# Mutating a minibinder against a DUF1922 protein

The target is a DUF1922 domain-containing protein from a Thorarchaeota archaeon.

Target sequence: MSKDRGMFRIYRCARCNNIGYSQVESEEETSNCSLCQTLVLHEKGMTYAVTRQEAMATVREFALEGQLARASEKSNASRGVGVKRRVFNIVESLIDLRRGKPASIEEVMRECSEAGIDLGRAMKFLDTLENEGLISNDGISISIQRRYE

Starting minibinder, 76 residues: NRSERRRRRIYELVDEASRAFKRGDAGEAARLLREALREVAVFLPHHHSRGAAFMRRMLNYALRRIRREMRRRRRQ

Computed backbone of the complex, before any changes:
């Protein structure tokens, strides 16, 4: 069998959100994200392709049309916990990009919206994260909670 | 208590606005978000609470986004 035919796992990396593919011999085989090398394991409902060209086309389709984001949101929405984690990851990423400085509330809301998170859910989970002490706000900006006083 | 009931009412209005927006009724979504803003103003009329400022800024972002969407749809 050529290296262009087989079983190609299509994934969205949980750490860096990269959409990619990996050739595997079975669902039990582990793989790694092509960008950050985080382990990528089989998950129920995961898409597999039978050729490299099909895998590449599927990755492009998912990235452009947001199909993996919709499928991931559907799975996470059934539990609710996954969306809260996504909101926190967005806050964390924005603050990391700012080298630890607070991100504006508007910037966080925009990123949540662009990630496909419902406006109402984004608001509720940000409020929940603050009540849990994971983030803080000063009425203008959001920061990761750091306890110095 | 009254604070808890107001928070619940605000988020109920947001949920309703989100549903209206998803079904394409941006005008109703905007009306509901403006009502939510009025509830925040009654809740904290002096803007001294971080919670009220936080809610107000999130609601204003949501309104601006809906208004952009309404402008885009006027071409239809």
């Amino acid at each position: 069998m050529s290296k262009d035919r087989g079983m190609f796992r299509i994934y969205r990396c949980a750490r860096c959100n990269n959409i990619g593919y990996s050739q595997v011999e079975s669902e039990e085989e582990t793989s790694n994200c092509s960008l950050c090398q985080t382990l990528v394991l089989h998950e129920k409902g995961m898409t597999y392709a039978v050729t490299r060209q099909e895998a590449m086309a599927t990755v492009r389709e998912f990235a452009l049309e947001g199909q993996l984001a919709r499928a991931s949101e559907k799975s996470n929405a059934s539990r609710g916990v996954g969306v809260k984690r996504r909101v926190f990851n967005i806050v964390e990423s924005l603050i990391d990009l700012r080298r630890g400085k607070p991100a504006s509330i508007e910037e966080v809301m925009r990123e949540c919206s662009e990630a496909g998170i419902d406006l109402g859910r984004a608001m509720k989970f940000l409020d929940t994260l603050e009540n849990e002490g994971l983030i803080s706000n000063d009425g203008i900006s959001i920061s990761i909670q750091r306890r110095y006083e | 208590n009254r604070s808890e009931r107001r928070r619940r009412r605000i988020y109920e209005l947001v949920d309703e606005a989100s549903r209206a927006f998803k079904r394409g009724d941006a005008g109703e979504a905007a009306r509901l978000l403006r009502e939510a803003l009025r509830e925040v103003a009654v809740f904290l009329p002096h803007h001294h609470s971080r919670g009220a400022a936080f809610m107000r800024r999130m609601l204003n972002y949501a309104l601006r986004r809906i208004r952009r969407e309404m402008r885009r749809r006027r071409r239809q």

All structures and binding outcomes here come from computed models of the complex, not from measurements.

The starting design, our first lead, rests two helices on the target. On helix 1, Tyr11 and Val14 lie against target Met123, while Arg7, Asp15 and Lys22 form salt bridges. On helix 3, Phe54, Met58 and Leu59 cover a hydrophobic patch that includes target Ile105, Met109, Met123 and Leu126, with Arg57 and Tyr61 alongside.

## R65E

Binder Arg65, on helix 3, touches and hydrogen-bonds to target Ser113. The prediction marks R65E as probably neutral, so the lead stays. Glu65 finds no lasting partner, which suggests that the Ser113 contact contributes little.

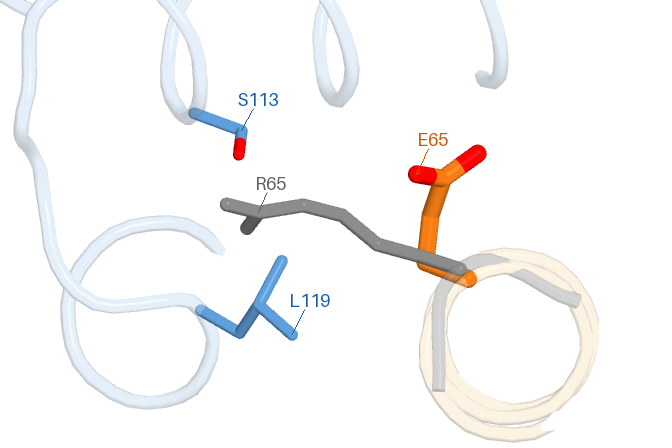
R65E near target Ser113 and Leu119, with the old side chain gray, the new one orange and target residues blue. In every panel, a dashed line is a polar contact in that particular model; the discussion ignores those that don't recur across predictions.

## K22Y

Binder Lys22, on helix 1, forms a salt bridge with target Asp118. With K22Y, predicted binding stays put, and the mutation is not kept. Tyr22 makes no steady contact, so this bridge appears dispensable, although a new hydrogen bond from binder Tyr11 to the target Met123 backbone may compensate.

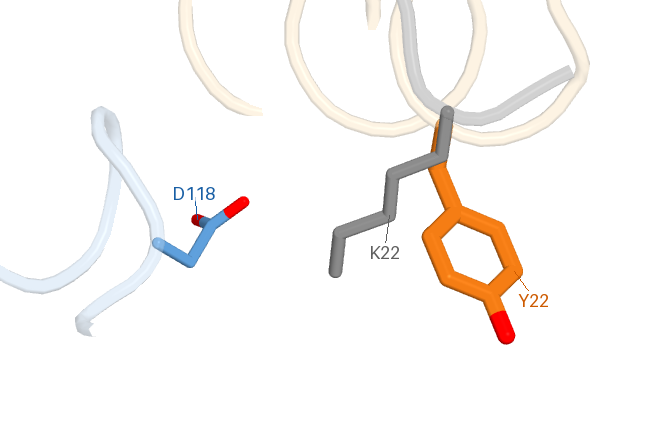
K22Y beside target Asp118.

## S18E/R57H

Binder Ser18, on helix 1, hydrogen-bonds to target Asp118. Binder Arg57, on helix 3, lies along target Ile105 and Ile140 and pairs with Glu106. The variant is predicted to perform worse than the current lead and is dropped. It has no reliable modeled placement. Glu18 may repel target Asp118, and histidine lacks arginine's reach and dependable charge, but the two effects cannot be separated.

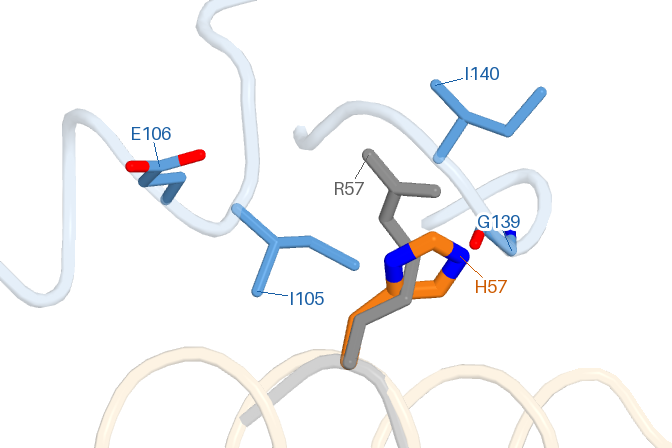
R57H with target Ile105, Glu106, Gly139 and Ile140.

## F54L

Binder Phe54, on helix 3, nestles among target Ile105, Leu126, Asn137 and Ile142. The expectation is that F54L leaves binding about unchanged, so phenylalanine stays. Leu54 keeps target Ile105 and Asn137, loses the other two and adds Glu130. An aromatic ring seems unnecessary here.

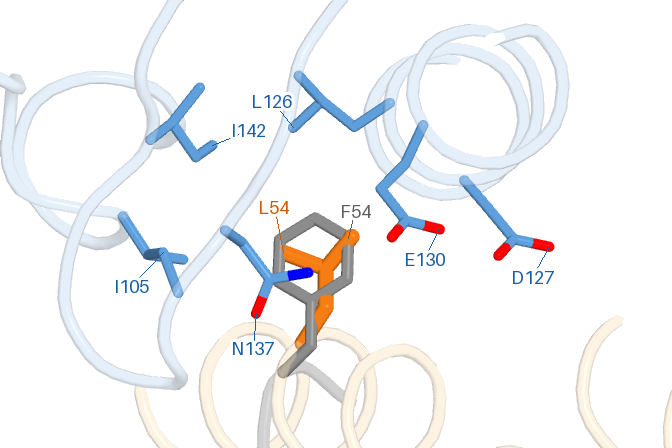
F54L among target Ile105, Leu126, Glu130, Asn137 and Ile142.

## Y11S

Binder Tyr11, on helix 1, spreads over target Met123, Lys124 and Asp127. When Y11S is modeled, the complex is destabilized, and the lead stands. The binder's position becomes uncertain, plausibly because serine is too small to cover that stretch of target helix.

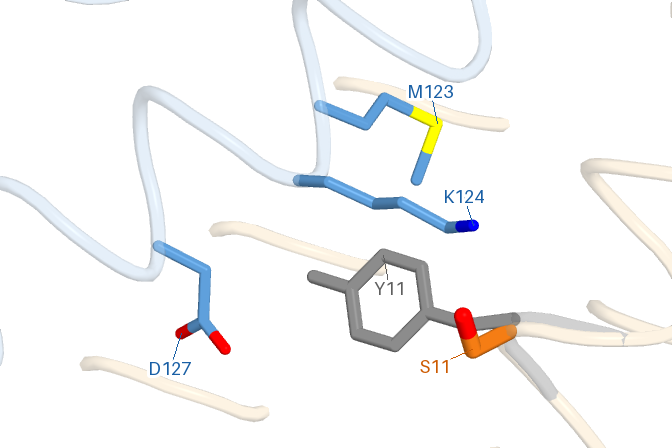
Y11S laid onto the earlier design's pose, with target Met123, Lys124 and Asp127.

## S18T/Y61M

This variant changes binder Ser18, the partner of target Asp118, and helix 3's Tyr61, which leans on target Glu106, Met109 and Arg110. By prediction it is probably a far worse binder, and it is discarded. No trustworthy arrangement emerges. Losing the broad ring could be responsible, as could placing a β-branched threonine in a helix.

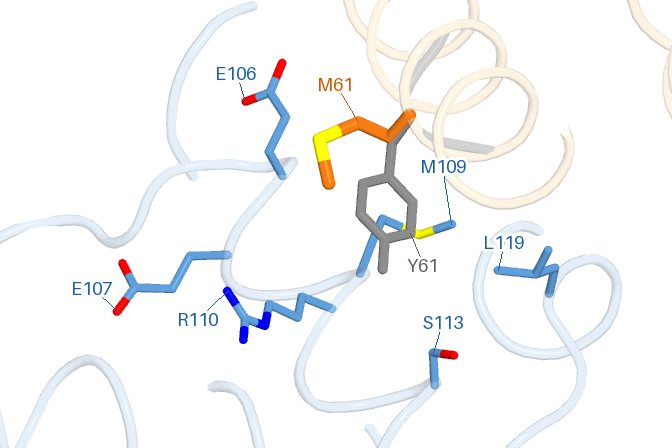
Y61M laid onto the earlier design's pose, near target Glu106, Met109 and Arg110.

## R57P

Binder Arg57, which contacts target Ile105, Glu106 and Ile140, now changes alone. With R57P, predicted binding drops sharply, so arginine stays. The model cannot place this variant with confidence. Proline cannot form the salt bridge and, lacking a backbone amide hydrogen, probably distorts helix 3 too.

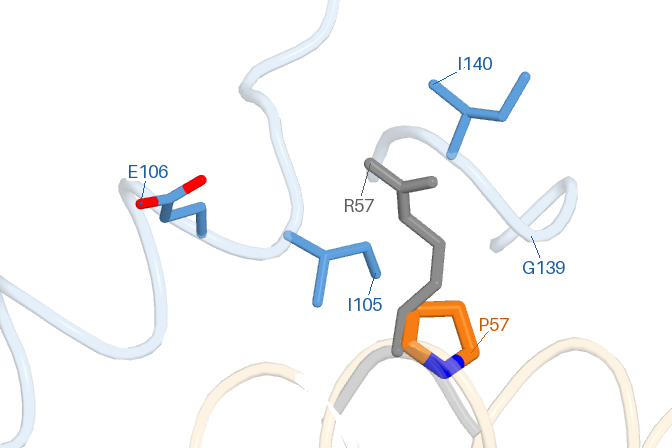
R57P with target Ile105, Glu106, Gly139 and Ile140.

## R7F

Binder Arg7, early in helix 1, forms a salt bridge with target Asp127. In the computed comparison, R7F performs far worse than the current lead and is rejected. Its binding mode is unresolved, but a likely cause is that phenylalanine offers the aspartate neither charge nor hydrogen bonds.

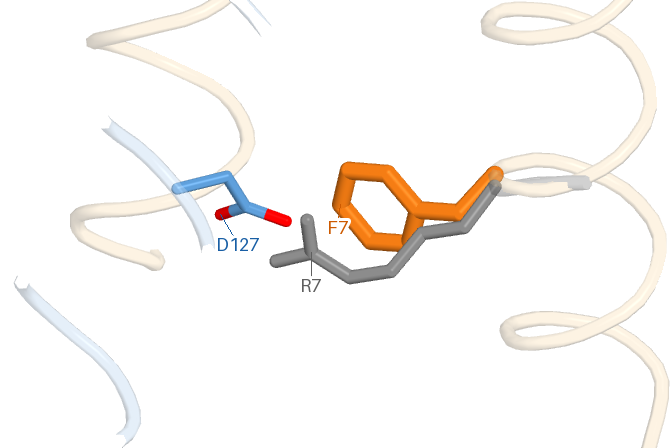
R7F laid onto the earlier design's pose, beside target Asp127.

## Y11D

Aspartate replaces binder Tyr11, whose ring covers target Met123, Lys124 and Asp127. Y11D is expected to weaken binding greatly and is not kept. No dependable complex results. Like serine, aspartate gives up the ring's surface, and it may also repel target Asp127.

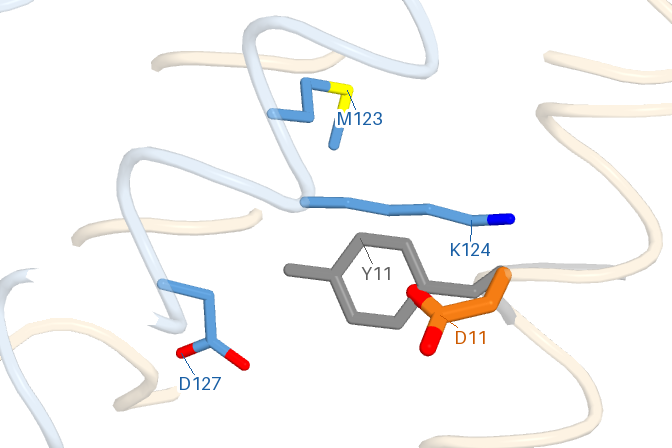
Y11D laid onto the earlier design's pose, with target Met123, Lys124 and Asp127.

## V14G

Binder Val14, on helix 1, touches target Met123. When V14G is modeled, the complex is stabilized, and this variant becomes the current lead.

Gly14 only grazes target Leu119 and Gly120, but its neighbors find new partners. Binder Tyr11 meets target Gly120, and binder Asp15 trades its salt bridge with target Lys124 for a hydrogen bond to the Gly120 backbone. Glycine usually costs helix stability, yet here removing the side chain may let the helices sit closer.

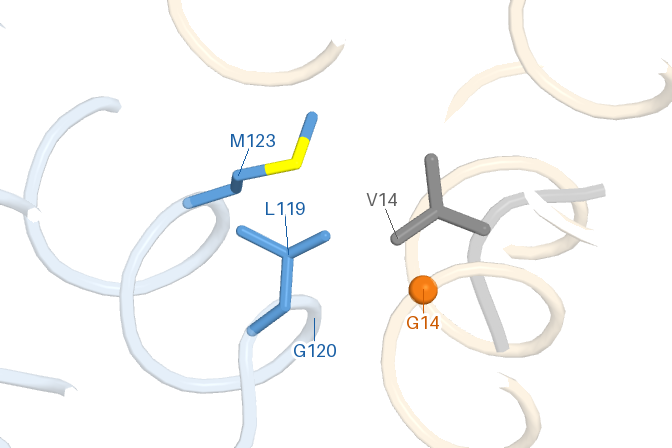
V14G opposite target Leu119, Gly120 and Met123.

## F54M

In the new lead, binder Phe54 still contacts target Ile105, Leu126, Asn137 and Ile142. The prediction marks F54M as probably a better binder, and it is carried forward with V14G.

Met54 keeps all but Ile142, while binder Arg57 regains its bridge to target Glu106 and binder Met58 reaches target Ala122. A flexible, unbranched chain may help helix 3 settle. Unlike leucine, methionine retains target Leu126, though leucine was tried on the earlier lead.

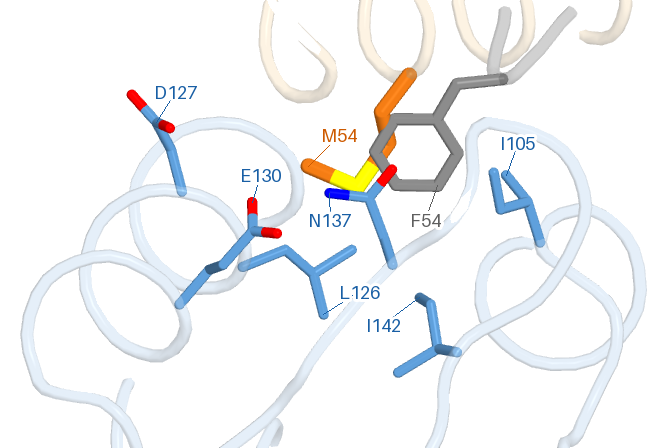
F54M among target Ile105, Leu126, Asn137 and Ile142.

## Y61W

Binder Tyr61 now rests on target Glu106 and Met109. With Y61W, computed binding holds roughly level, so tyrosine stays. Trp61 adds target Arg110, but binder Met58 loses target Ala122 and Leu126, so gains and losses may cancel.

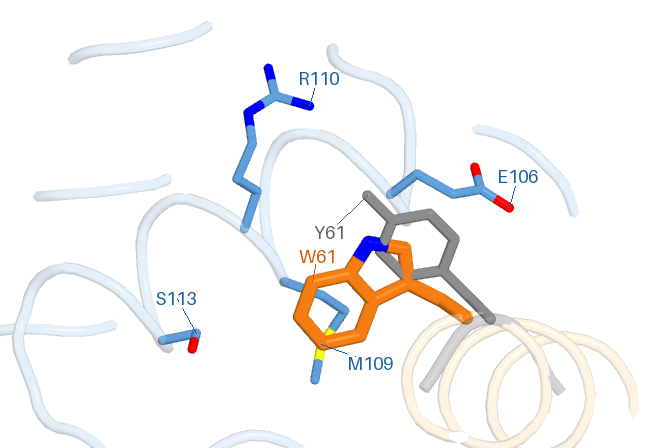
Y61W with target Glu106, Met109, Arg110 and Ser113.

## R7K/R50N

Binder Arg7 pairs with target Asp127. Binder Arg50, on helix 3, pairs with target Glu130 and hydrogen-bonds to the Asn137 backbone. The variant is predicted to outperform the current lead, and both mutations are kept.

Lys7 preserves the salt bridge that phenylalanine could not offer. Asn50 gives up target Glu130 but touches Asp138 and hydrogen-bonds with Asn137, now through its own backbone too. A short polar residue may fit this strand and loop more snugly, although neither mutation can be credited alone.

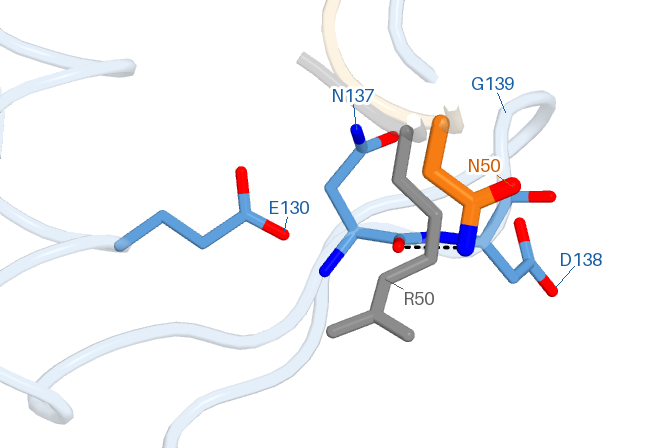
R50N beside target Glu130, Asn137, Asp138 and Gly139.

## M58L

Binder Met58, on helix 3, reaches among target Ile105, Met109, Leu119, Ala122, Met123 and Leu126. M58L is expected to weaken binding severely and is set aside. Leu58 retains only Ile105, Met109 and Met123. Its branched bulk may fit poorly where methionine can bend.

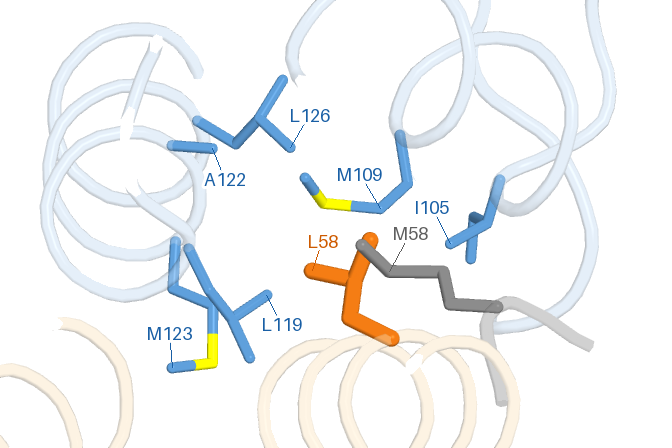
M58L among target Ile105, Met109, Leu119, Ala122, Met123 and Leu126.

## M58R/R64M

Binder Met58 occupies that hydrophobic patch, while Arg64, further along helix 3, just brushes target Glu106. When M58R/R64M is modeled, the complex is strongly destabilized, and the lead is unchanged. No convincing placement is found. Burying a charge at position 58 is the likelier cause, but R64M may contribute.

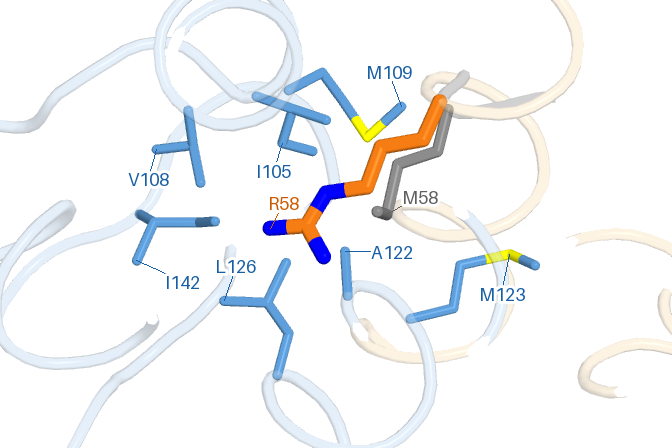
M58R laid onto the earlier design's pose, near target Ile105, Met109, Met123 and Leu126.

## M58A

Alanine replaces binder Met58 in the patch around target Met109, Met123 and Leu126. By prediction M58A is probably a better binder, and it becomes the current lead.

Ala58 touches only target Met109 and Met123, and binder Met54 now reaches Met123 as well. Lost contacts alone therefore cannot explain the leucine result. Shape may matter more: alanine could allow a close approach that leucine obstructs.

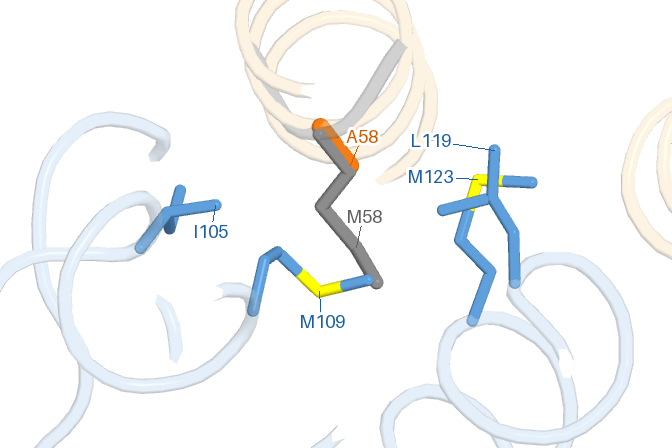
M58A with the old binder laid onto the new pose, near target Ile105, Met109, Leu119 and Met123.

## H47S

Binder His47 lies in a loop and has no consistent target contact. With H47S, predicted binding stays about the same, and histidine is retained. Ser47 does not engage the target either, which probably explains the result.

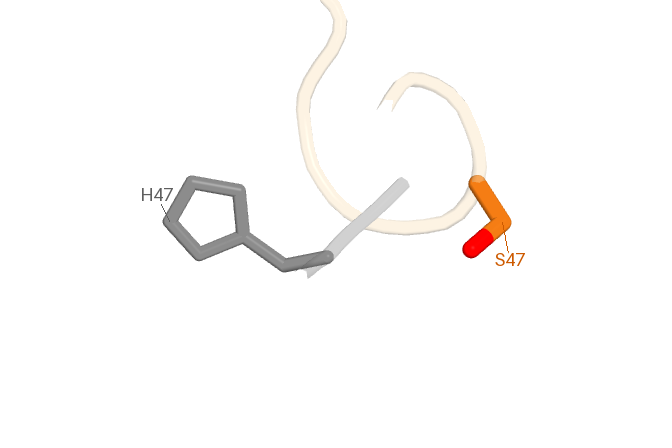
H47S with the old binder laid onto the new pose and no target residue close enough to draw.

## R7K/V14G/R50N/F54M/M58A

The best design combines these five mutations. Its interface is modeled with confidence, and it is predicted to bind far better than the start.

Final sequence: NRSERRKRRIYELGDEASRAFKRGDAGEAARLLREALREVAVFLPHHHSNGAAMMRRALNYALRRIRREMRRRRRQ

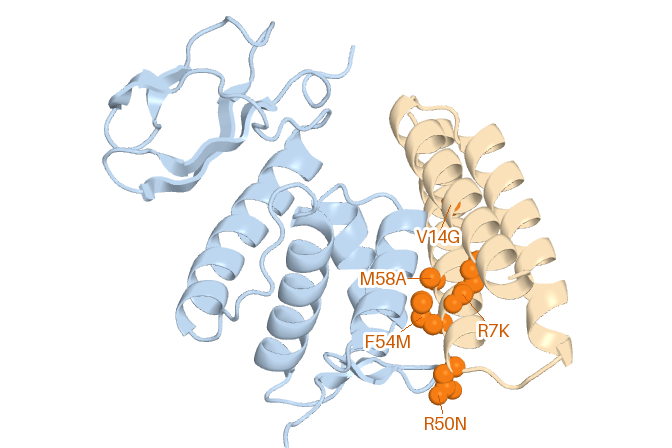
The whole final complex, with the target pale blue, the binder pale orange and the mutated side chains as orange spheres.

## What this target wants from a binder

The predictions favor two helices fitted closely around target Met123. On binder helix 1, they favor a positive residue at 7 for target Asp127, the broad tyrosine ring at 11, and glycine at 14 opposite target Gly120.

On binder helix 3, they favor flexible methionine at 54 and small alanine at 58 against the hydrophobic patch, arginine at 57 for target Glu106, and an aromatic residue at 61. Asparagine at 50 suits target Asn137, at least when combined with Lys7.

They disfavor phenylalanine at binder position 7, small polar or acidic residues at 11, proline at 57, and leucine or probably a charge at 58. The substitutions tried at 22, 47 and 65 make little predicted difference.